The target, a FeoA-like domain-containing ferrous iron transporter protein from Neisseriaceae, offers an awkward surface: a greasy loop beside a few strands, bordered by positive charges. How can a helical minibinder of 93 residues cover the one while accommodating the other? All structures and changes in binding here come from computation, not experiment.

Target sequence: MSAITLNQLEKNQVYQIQEIAPSAEFGELDWSVTQRLQDLGFVRGQTVEIVARGVFGVGPYAVRLGNLSQFSLRRAEAQKVLCVAVQAA

Starting binder: SEEAFEEFRELMPKYAEIFGLPKEEALEIIEKYEKLLEEGKFEEVEERLEEFVEFLKAMAKEQLDYGEVAKKLEKAKSKLEKIKILIEALAAQ

This is the structural model for those sequences.
Amino acid sequence: MSAITLNQLEKNQVYQIQEIAPSAEFGELDWSVTQRLQDLGFVRGQTVEIVARGVFGVGPYAVRLGNLSQFSLRRAEAQKVLCVAVQAA
Amino acid sequence: SEEAFEEFRELMPKYAEIFGLPKEEALEIIEKYEKLLEEGKFEEVEERLEEFVEFLKAMAKEQLDYGEVAKKLEKAKSKLEKIKILIEALAAQ
């Protein structure tokens, strides 16, 4: 079962967050981006879904975390969030 | 058309400001639209614009009194007009 990044998820399907990976795109600020995502609830085991895919493939993405919170993530932020499919029942 | 592309391009600075989008990403969006038009891929343009409408609706439903927005969207004659309505509504708050 391969992890895929949040920006690549199928729309309106529930996935589970596996981890937040480091990214060279943010340089020295990468640690703080990871911390902010975790503070928002992007943590291992949390469920997530894409409500709307990125604009022309660029982003941002409308993301629902759990069944309540919705966020707008930039492509670079979404690429840090590794997800796996949730098995049906 | 040239007019539709110009209208789309004019909306991108406001869109980028609302969502904190870097200039290079806003430019990338404009370039992708333009390239599809140059290649005559009009059905793909409509699909990409529909996706853009869906993103903006998702954000509008969370942030606005969507009932008034929905009424304006019913009168819209194109996806670009819907995008304009949604961006203007989101910018107004």
């Amino acid at each position: 079962m391969s992890a895929i990044t949040l920006n690549q998820l199928e729309k309106n399907q529930v996935y589970q967050i596996q981890e937040i990976a480091p990214s060279a795109e943010f340089g020295e600020l990468d640690w703080s981006v990871t911390q902010r995502l975790q503070d928002l609830g992007f943590v291992r085991g949390q469920t997530v879904e894409i409500v709307a895919r990125g604009v022309f493939g660029v982003g941002p993405y409308a993301v629902r975390l759990g069944n309540l919170s919705q966020f707008s993530l930039r492509r670079a932020e979404a690429q840090k969030v590794l997800c796996v499919a949730v098995q049906a029942a | 058309s040239e007019e539709a592309f110009e209208e789309f391009r004019e909306l991108m600075p406001k869109y980028a400001e609302i969502f904190g989008l870097p200039k290079e990403e806003a430019l990338e969006i404009i370039e992708k639209y333009e390239k599809l038009l140059e290649e005559g891929k009009f059905e793909e343009v409509e699909e990409r614009l529909e996706e853009f409408v869906e993103f903006l609706k998702a954000m509008a439903k969370e942030q606005l009194d969507y009932g008034e927005v929905a009424k304006k969207l019913e009168k819209a004659k194109s996806k670009l007009e819907k995008i304009k309505i949604l961006i203007e509504a989101l910018a107004a708050q």

Each trial modifies the baseline, the best design so far. Substitutions are always in the binder, and target residues are marked as such.

## Trial 1

Problem. L37 in helix 2 has no lasting target contact, and E62 in helix 3 rests on target Q70. If only predicted gains are worth keeping, does L37M/E62T qualify?

Solution. It doesn't; predicted binding is flat, and the baseline stays. M37 also makes no lasting contact, and T62 only grazes target Q70. Binder E54 gains a salt bridge to target K11 while binder L49 leaves target F56, changes that may offset each other.

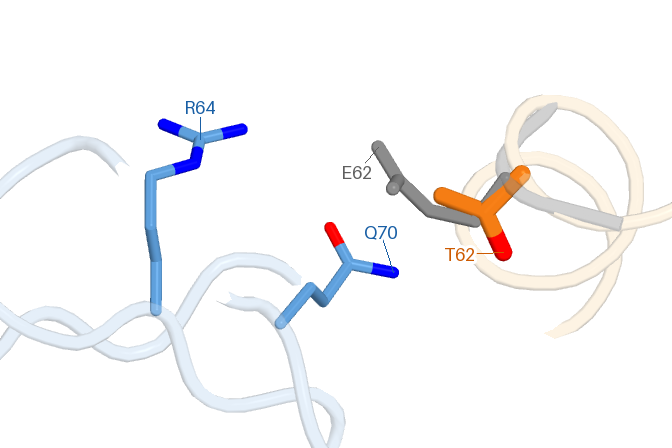
E62T near target R64 and Q70, with the old side chain gray, the new one orange and target residues blue. In every panel, a dashed line is a polar contact in that particular model; the description keeps to bonds found in a majority of the models.

## Trial 2

Problem. F8 in helix 1 touches target F56, and F55 in helix 3 covers target A52, P60, Y61 and A62. Does F8A/F55W leave binding unchanged?

Solution. No, predicted binding falls sharply, and the complex cannot be modelled reliably. Alanine may leave a gap, or tryptophan may overfill its site.

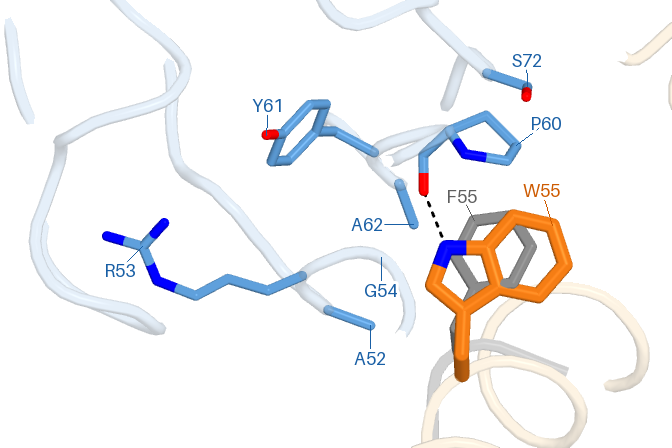
F55W with target A52, R53, G54, P60, Y61, A62 and S72.

## Trial 3

Problem. Y33 in helix 2 meets target F56, and M59 in helix 3 meets target S72. Does Y33V/M59L make the binder bind better?

Solution. No, it is predicted to bind far worse, with no trustworthy placement. Losing the aromatic ring or the flexible methionine could be responsible.

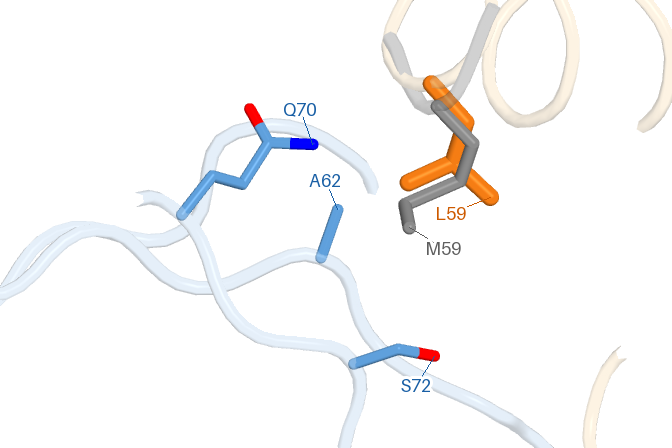
M59L with target A62, Q70 and S72.

## Trial 4

Problem. In helix 3, F52 touches target V55, and F55 covers the patch around target P60. Does F52Y/F55S earn a place?

Solution. It doesn't; predicted binding drops steeply, and the docking is uncertain. Serine removes a broad nonpolar surface, and tyrosine may bury a hydroxyl.

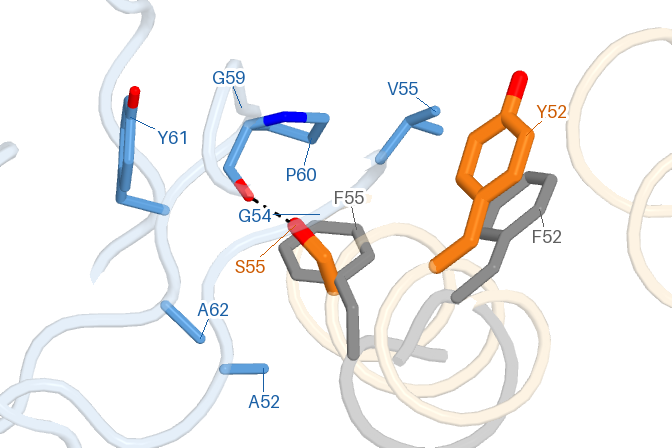
F55S and F52Y with target A52, G54, V55, G59, P60, Y61 and A62.

## Trial 5

Problem. E25 in helix 2 lies against target V58, and R48 in helix 3 against target F56. Is binding the same after E25K/R48E?

Solution. No, predicted binding goes down. Both contacts persist, E48 adds a hydrogen bond to the target F56 backbone, and binder E51 engages target K11 and R53. However, binder E28 loses its salt bridge to target R75. Lysine near the target's arginines plausibly costs more than the new contacts return.

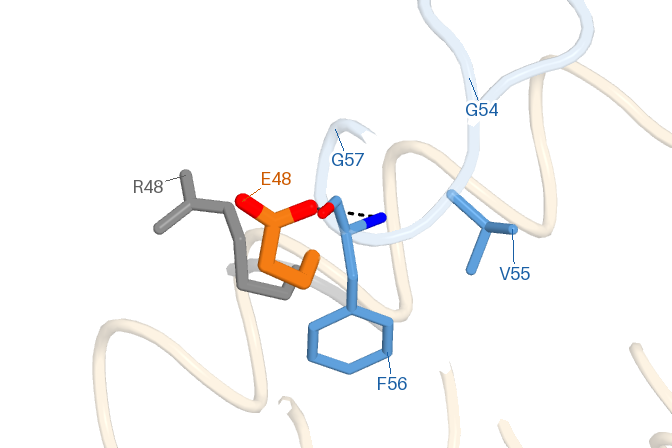
R48E with target G54, V55, F56 and G57.

## Trial 6

Problem. Y15 in helix 1 touches target V55 and P60, while I29 in helix 2 touches target V55, F56 and V58. Does Y15L/I29K help?

Solution. No, computed binding is much worse, and no dependable complex emerges. A charge amid those nonpolar residues is a likely cause, though Y15L may contribute.

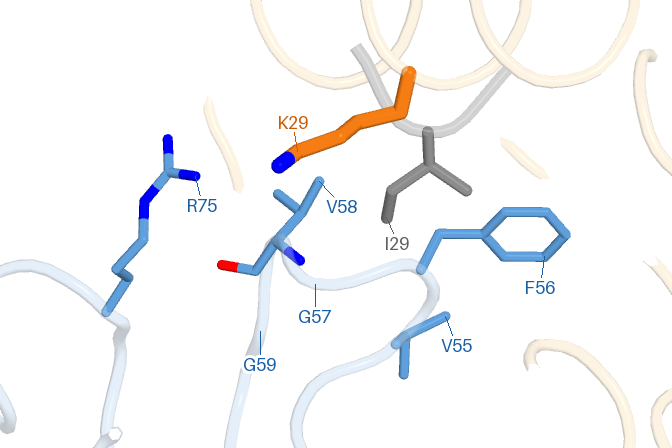
I29K, laid onto the earlier design's pose, with target V55, F56, G57, V58, G59 and R75.

## Trial 7

Problem. L21, in a binder loop, brushes target G59 and P60. E28 in helix 2 touches target V58 and pairs with target R75. Is L21I/E28K worth keeping?

Solution. It isn't; predicted binding declines. I21 reaches target R74, but K28 holds no steady contact, and binder E25 and I29 lose target V58. Repulsion from target R75 may loosen this edge.

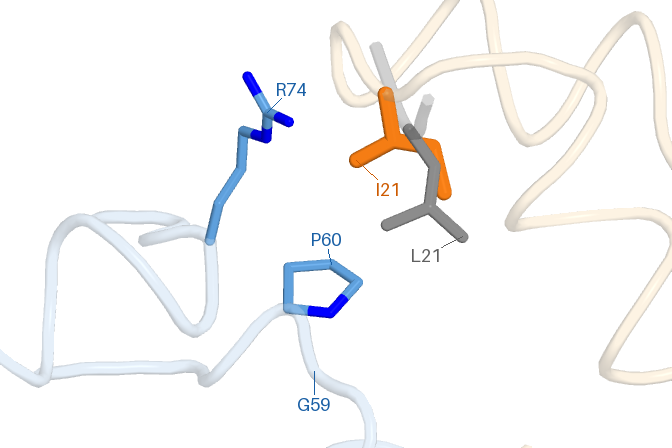
L21I with target G59, P60 and R74.

## Trial 8

Problem. E28 contacts target V58 and R75, and R48 contacts target F56. Does E28N/R48Y leave binding as it is?

Solution. No, the prediction is weaker binding. Y48 keeps target F56, but N28 disengages, and binder E25 and K32 lose target V58. Since neutral and positive replacements both lose the salt bridge, the acid at 28 probably matters, although neither is tested alone.

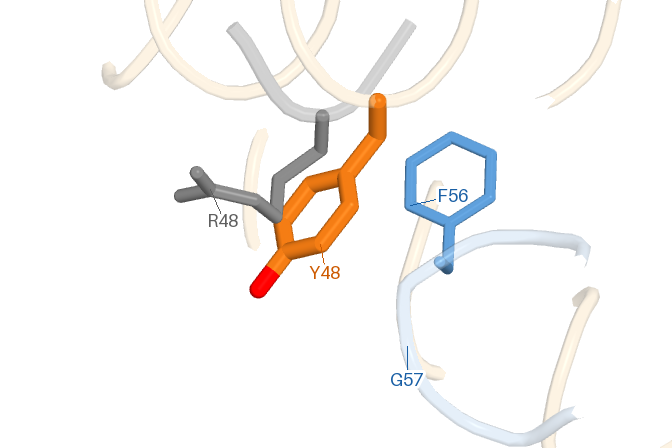
R48Y with target F56 and G57.

## Trial 9

Problem. F8 sits against target F56, and E62 against target Q70. Does F8Y/E62D strengthen binding?

Solution. No, it is predicted to bind worse. D62 retains target Q70, but Y8 merely skims target V55. Binder K32 loses target V58 and its hydrogen bond to the target F56 backbone. The added hydroxyl may disturb the fit around this loop.

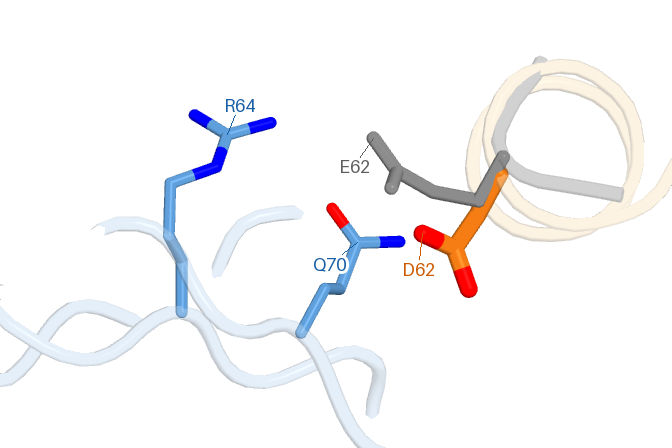
E62D with target R64 and Q70.

## Trial 10

Problem. F8 touches target F56, while E51 in helix 3 has no stable partner on the target. Does F8Y/E51N make the cut?

Solution. It doesn't; predicted binding plunges, with no convincing arrangement of the complex. Tyrosine at 8 again falls under suspicion, but removing an acid near a basic surface may also hurt.

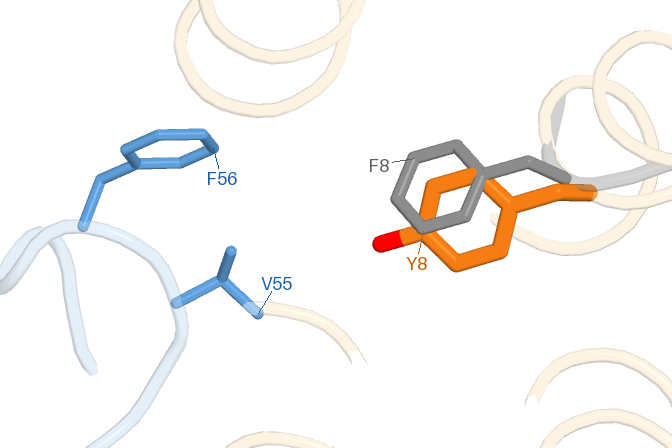
F8Y with target V55 and F56.

## Trial 11

Problem. Y15 touches target V55 and P60. K32 in helix 2 lies along target F56 and V58, hydrogen-bonds to the former's backbone and sits near the like-charged target R75. Is Y15E/K32Y neutral for binding?

Solution. No, predicted binding is far lower, and the binder's position is unresolved. Glutamate probably suits its nonpolar neighbours poorly, and tyrosine may crowd the loop.

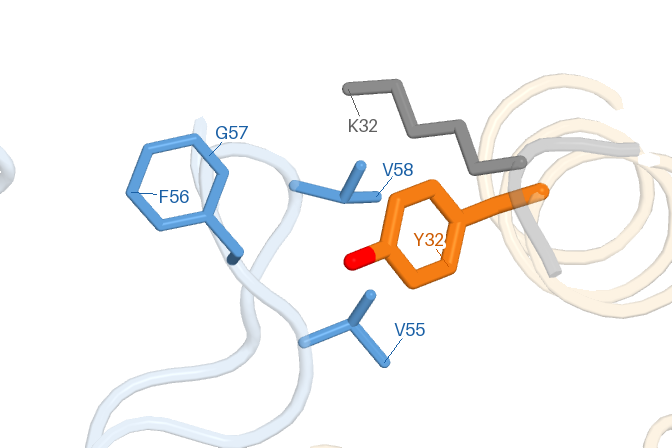
K32Y with target V55, F56, G57 and V58.

## Trial 12

Problem. E62 rests on target Q70. Does E62V improve binding?

Solution. Yes, predicted binding goes up, and this becomes the baseline. V62 keeps target Q70, binder M59 gains target A62 and F71, and binder K32 is no longer close to target R75. This substitution alone earns the credit. A compact nonpolar group may seat helix 3 better, which would fit the lack of gain in trials with polar threonine or aspartate.

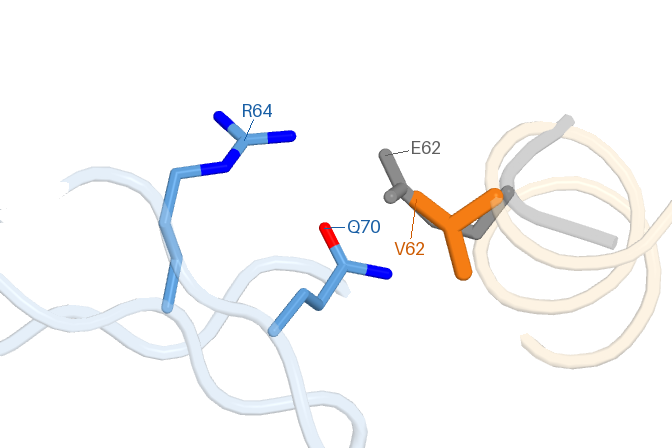
E62V with target R64 and Q70.

## Trial 13

Problem. In the new baseline, E25 touches target V58 and pairs with target R74, while F52 touches target V55. Does E25D/F52M qualify as a gain?

Solution. It qualifies; predicted binding rises, and both substitutions carry forward. D25 keeps target V58 and switches its salt bridge to target R75, while M52 keeps target V55. The shorter acid or the more pliable methionine may fit better; their effects cannot be separated.

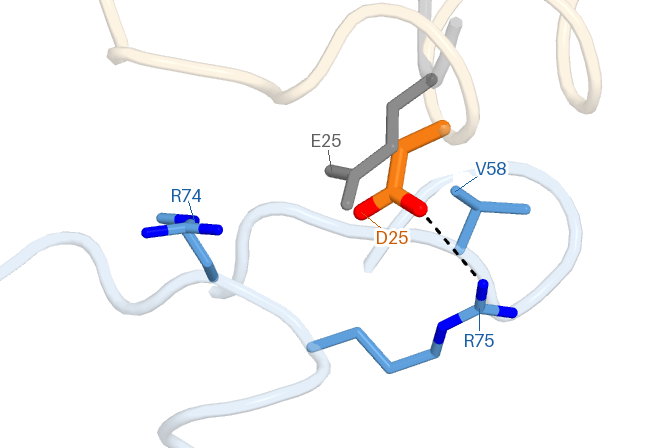
E25D with target V58, R74 and R75.

## Trial 14

Problem. I29 contacts target V55, F56 and V58, and E54 in helix 3 grazes target A52. Does I29L/E54S leave binding unchanged?

Solution. No, predicted binding drops greatly. S54 still grazes target A52, but L29 loses target F56 and binder M59 loses target F71, although binder K32 gains a hydrogen bond to the target F56 backbone. Isoleucine's shape may matter, but these modest shifts hardly explain so large a loss.

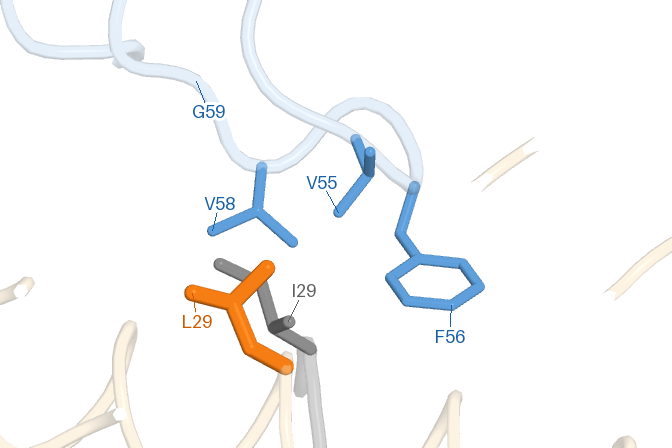
I29L with target V55, F56, V58 and G59.

## Trial 15

Problem. Y15 now touches target P60, and E51 hydrogen-bonds to the target F56 backbone. Does Y15M/E51D make binding better?

Solution. Yes, predicted binding increases, giving a new baseline. M15 reaches target V55 as well as P60, and D51 lies against target R53. Binder F8, F19 and K32 gain target F56, S72 and V58 respectively, while binder L36 loses target F56. Unbranched, nonpolar methionine may settle where leucine or glutamate cannot, though every trial at 15 includes a second substitution.

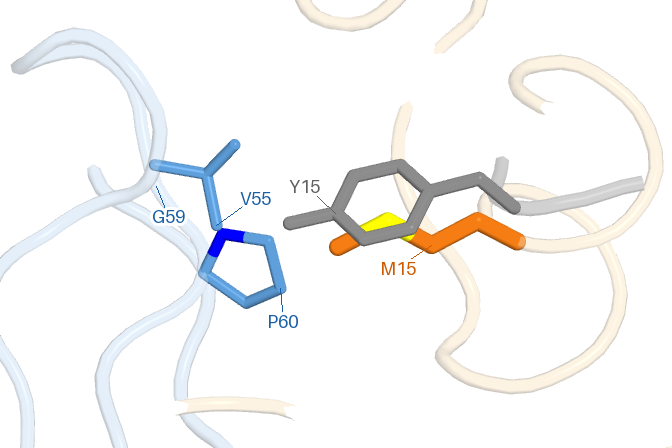
Y15M with target V55, G59 and P60.

## Trial 16

Problem. L21 now touches target P60, and F55 spans target V55, P60, Y61, A62 and S72. Does L21F/F55S deserve keeping?

Solution. It doesn't; predicted binding falls a long way. F21 spreads over target V58, G59, P60 and R74, but S55 offers only a hydrogen bond to the target P60 backbone. Binder F8, M15 and K32 also lose contacts. The missing ring at 55 is the likeliest cause, consistent with trial 4.

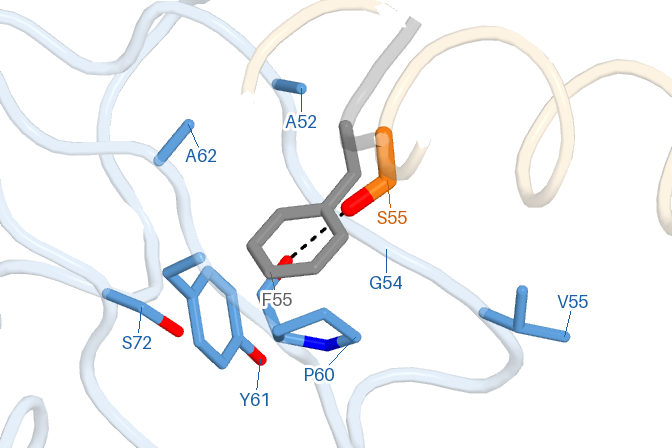
F55S with target A52, G54, V55, P60, Y61, A62 and S72.

## What this target wants

The best design comes from trial 15 and carries Y15M/E25D/E51D/F52M/E62V. Its interface is modelled with confidence, and it is predicted to bind far better than the start.

Final binder: SEEAFEEFRELMPKMAEIFGLPKEDALEIIEKYEKLLEEGKFEEVEERLEDMVEFLKAMAKVQLDYGEVAKKLEKAKSKLEKIKILIEALAAQ

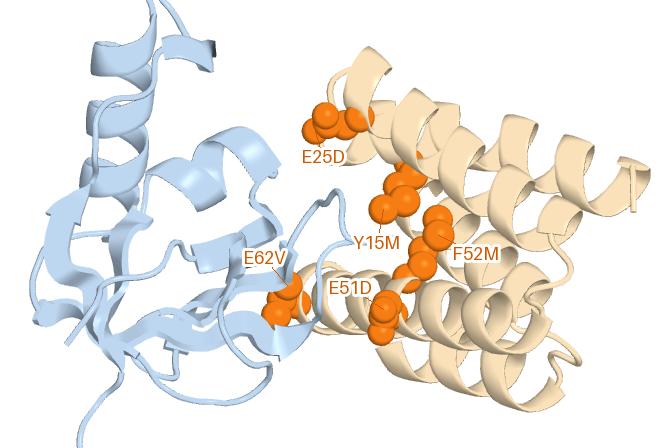
The final complex, with the target pale blue, the binder pale orange and side chains that differ from the start as orange spheres.

The predictions favor a close nonpolar fit around target V55, F56, V58 and P60, supplied by binder F8, M15, I29, Y33 and M52 with the aliphatic stretch of K32. Along the target's strands, they favor phenylalanine at binder position 55, methionine at 59 and a small nonpolar residue at 62, the only preference isolated by a single substitution. At the rim they favor acids: binder D25 and E28 for target R75, D51 beside target R53, and E54 for target K11.

On the evidence of paired substitutions, the predictions disfavor lysine at binder positions 25 and 28, charge at 15 or 29, and added hydroxyls at 8 or 52. Even apparently conservative swaps at 29 and 55 accompany large predicted losses, so shape seems to count as much as hydrophobicity.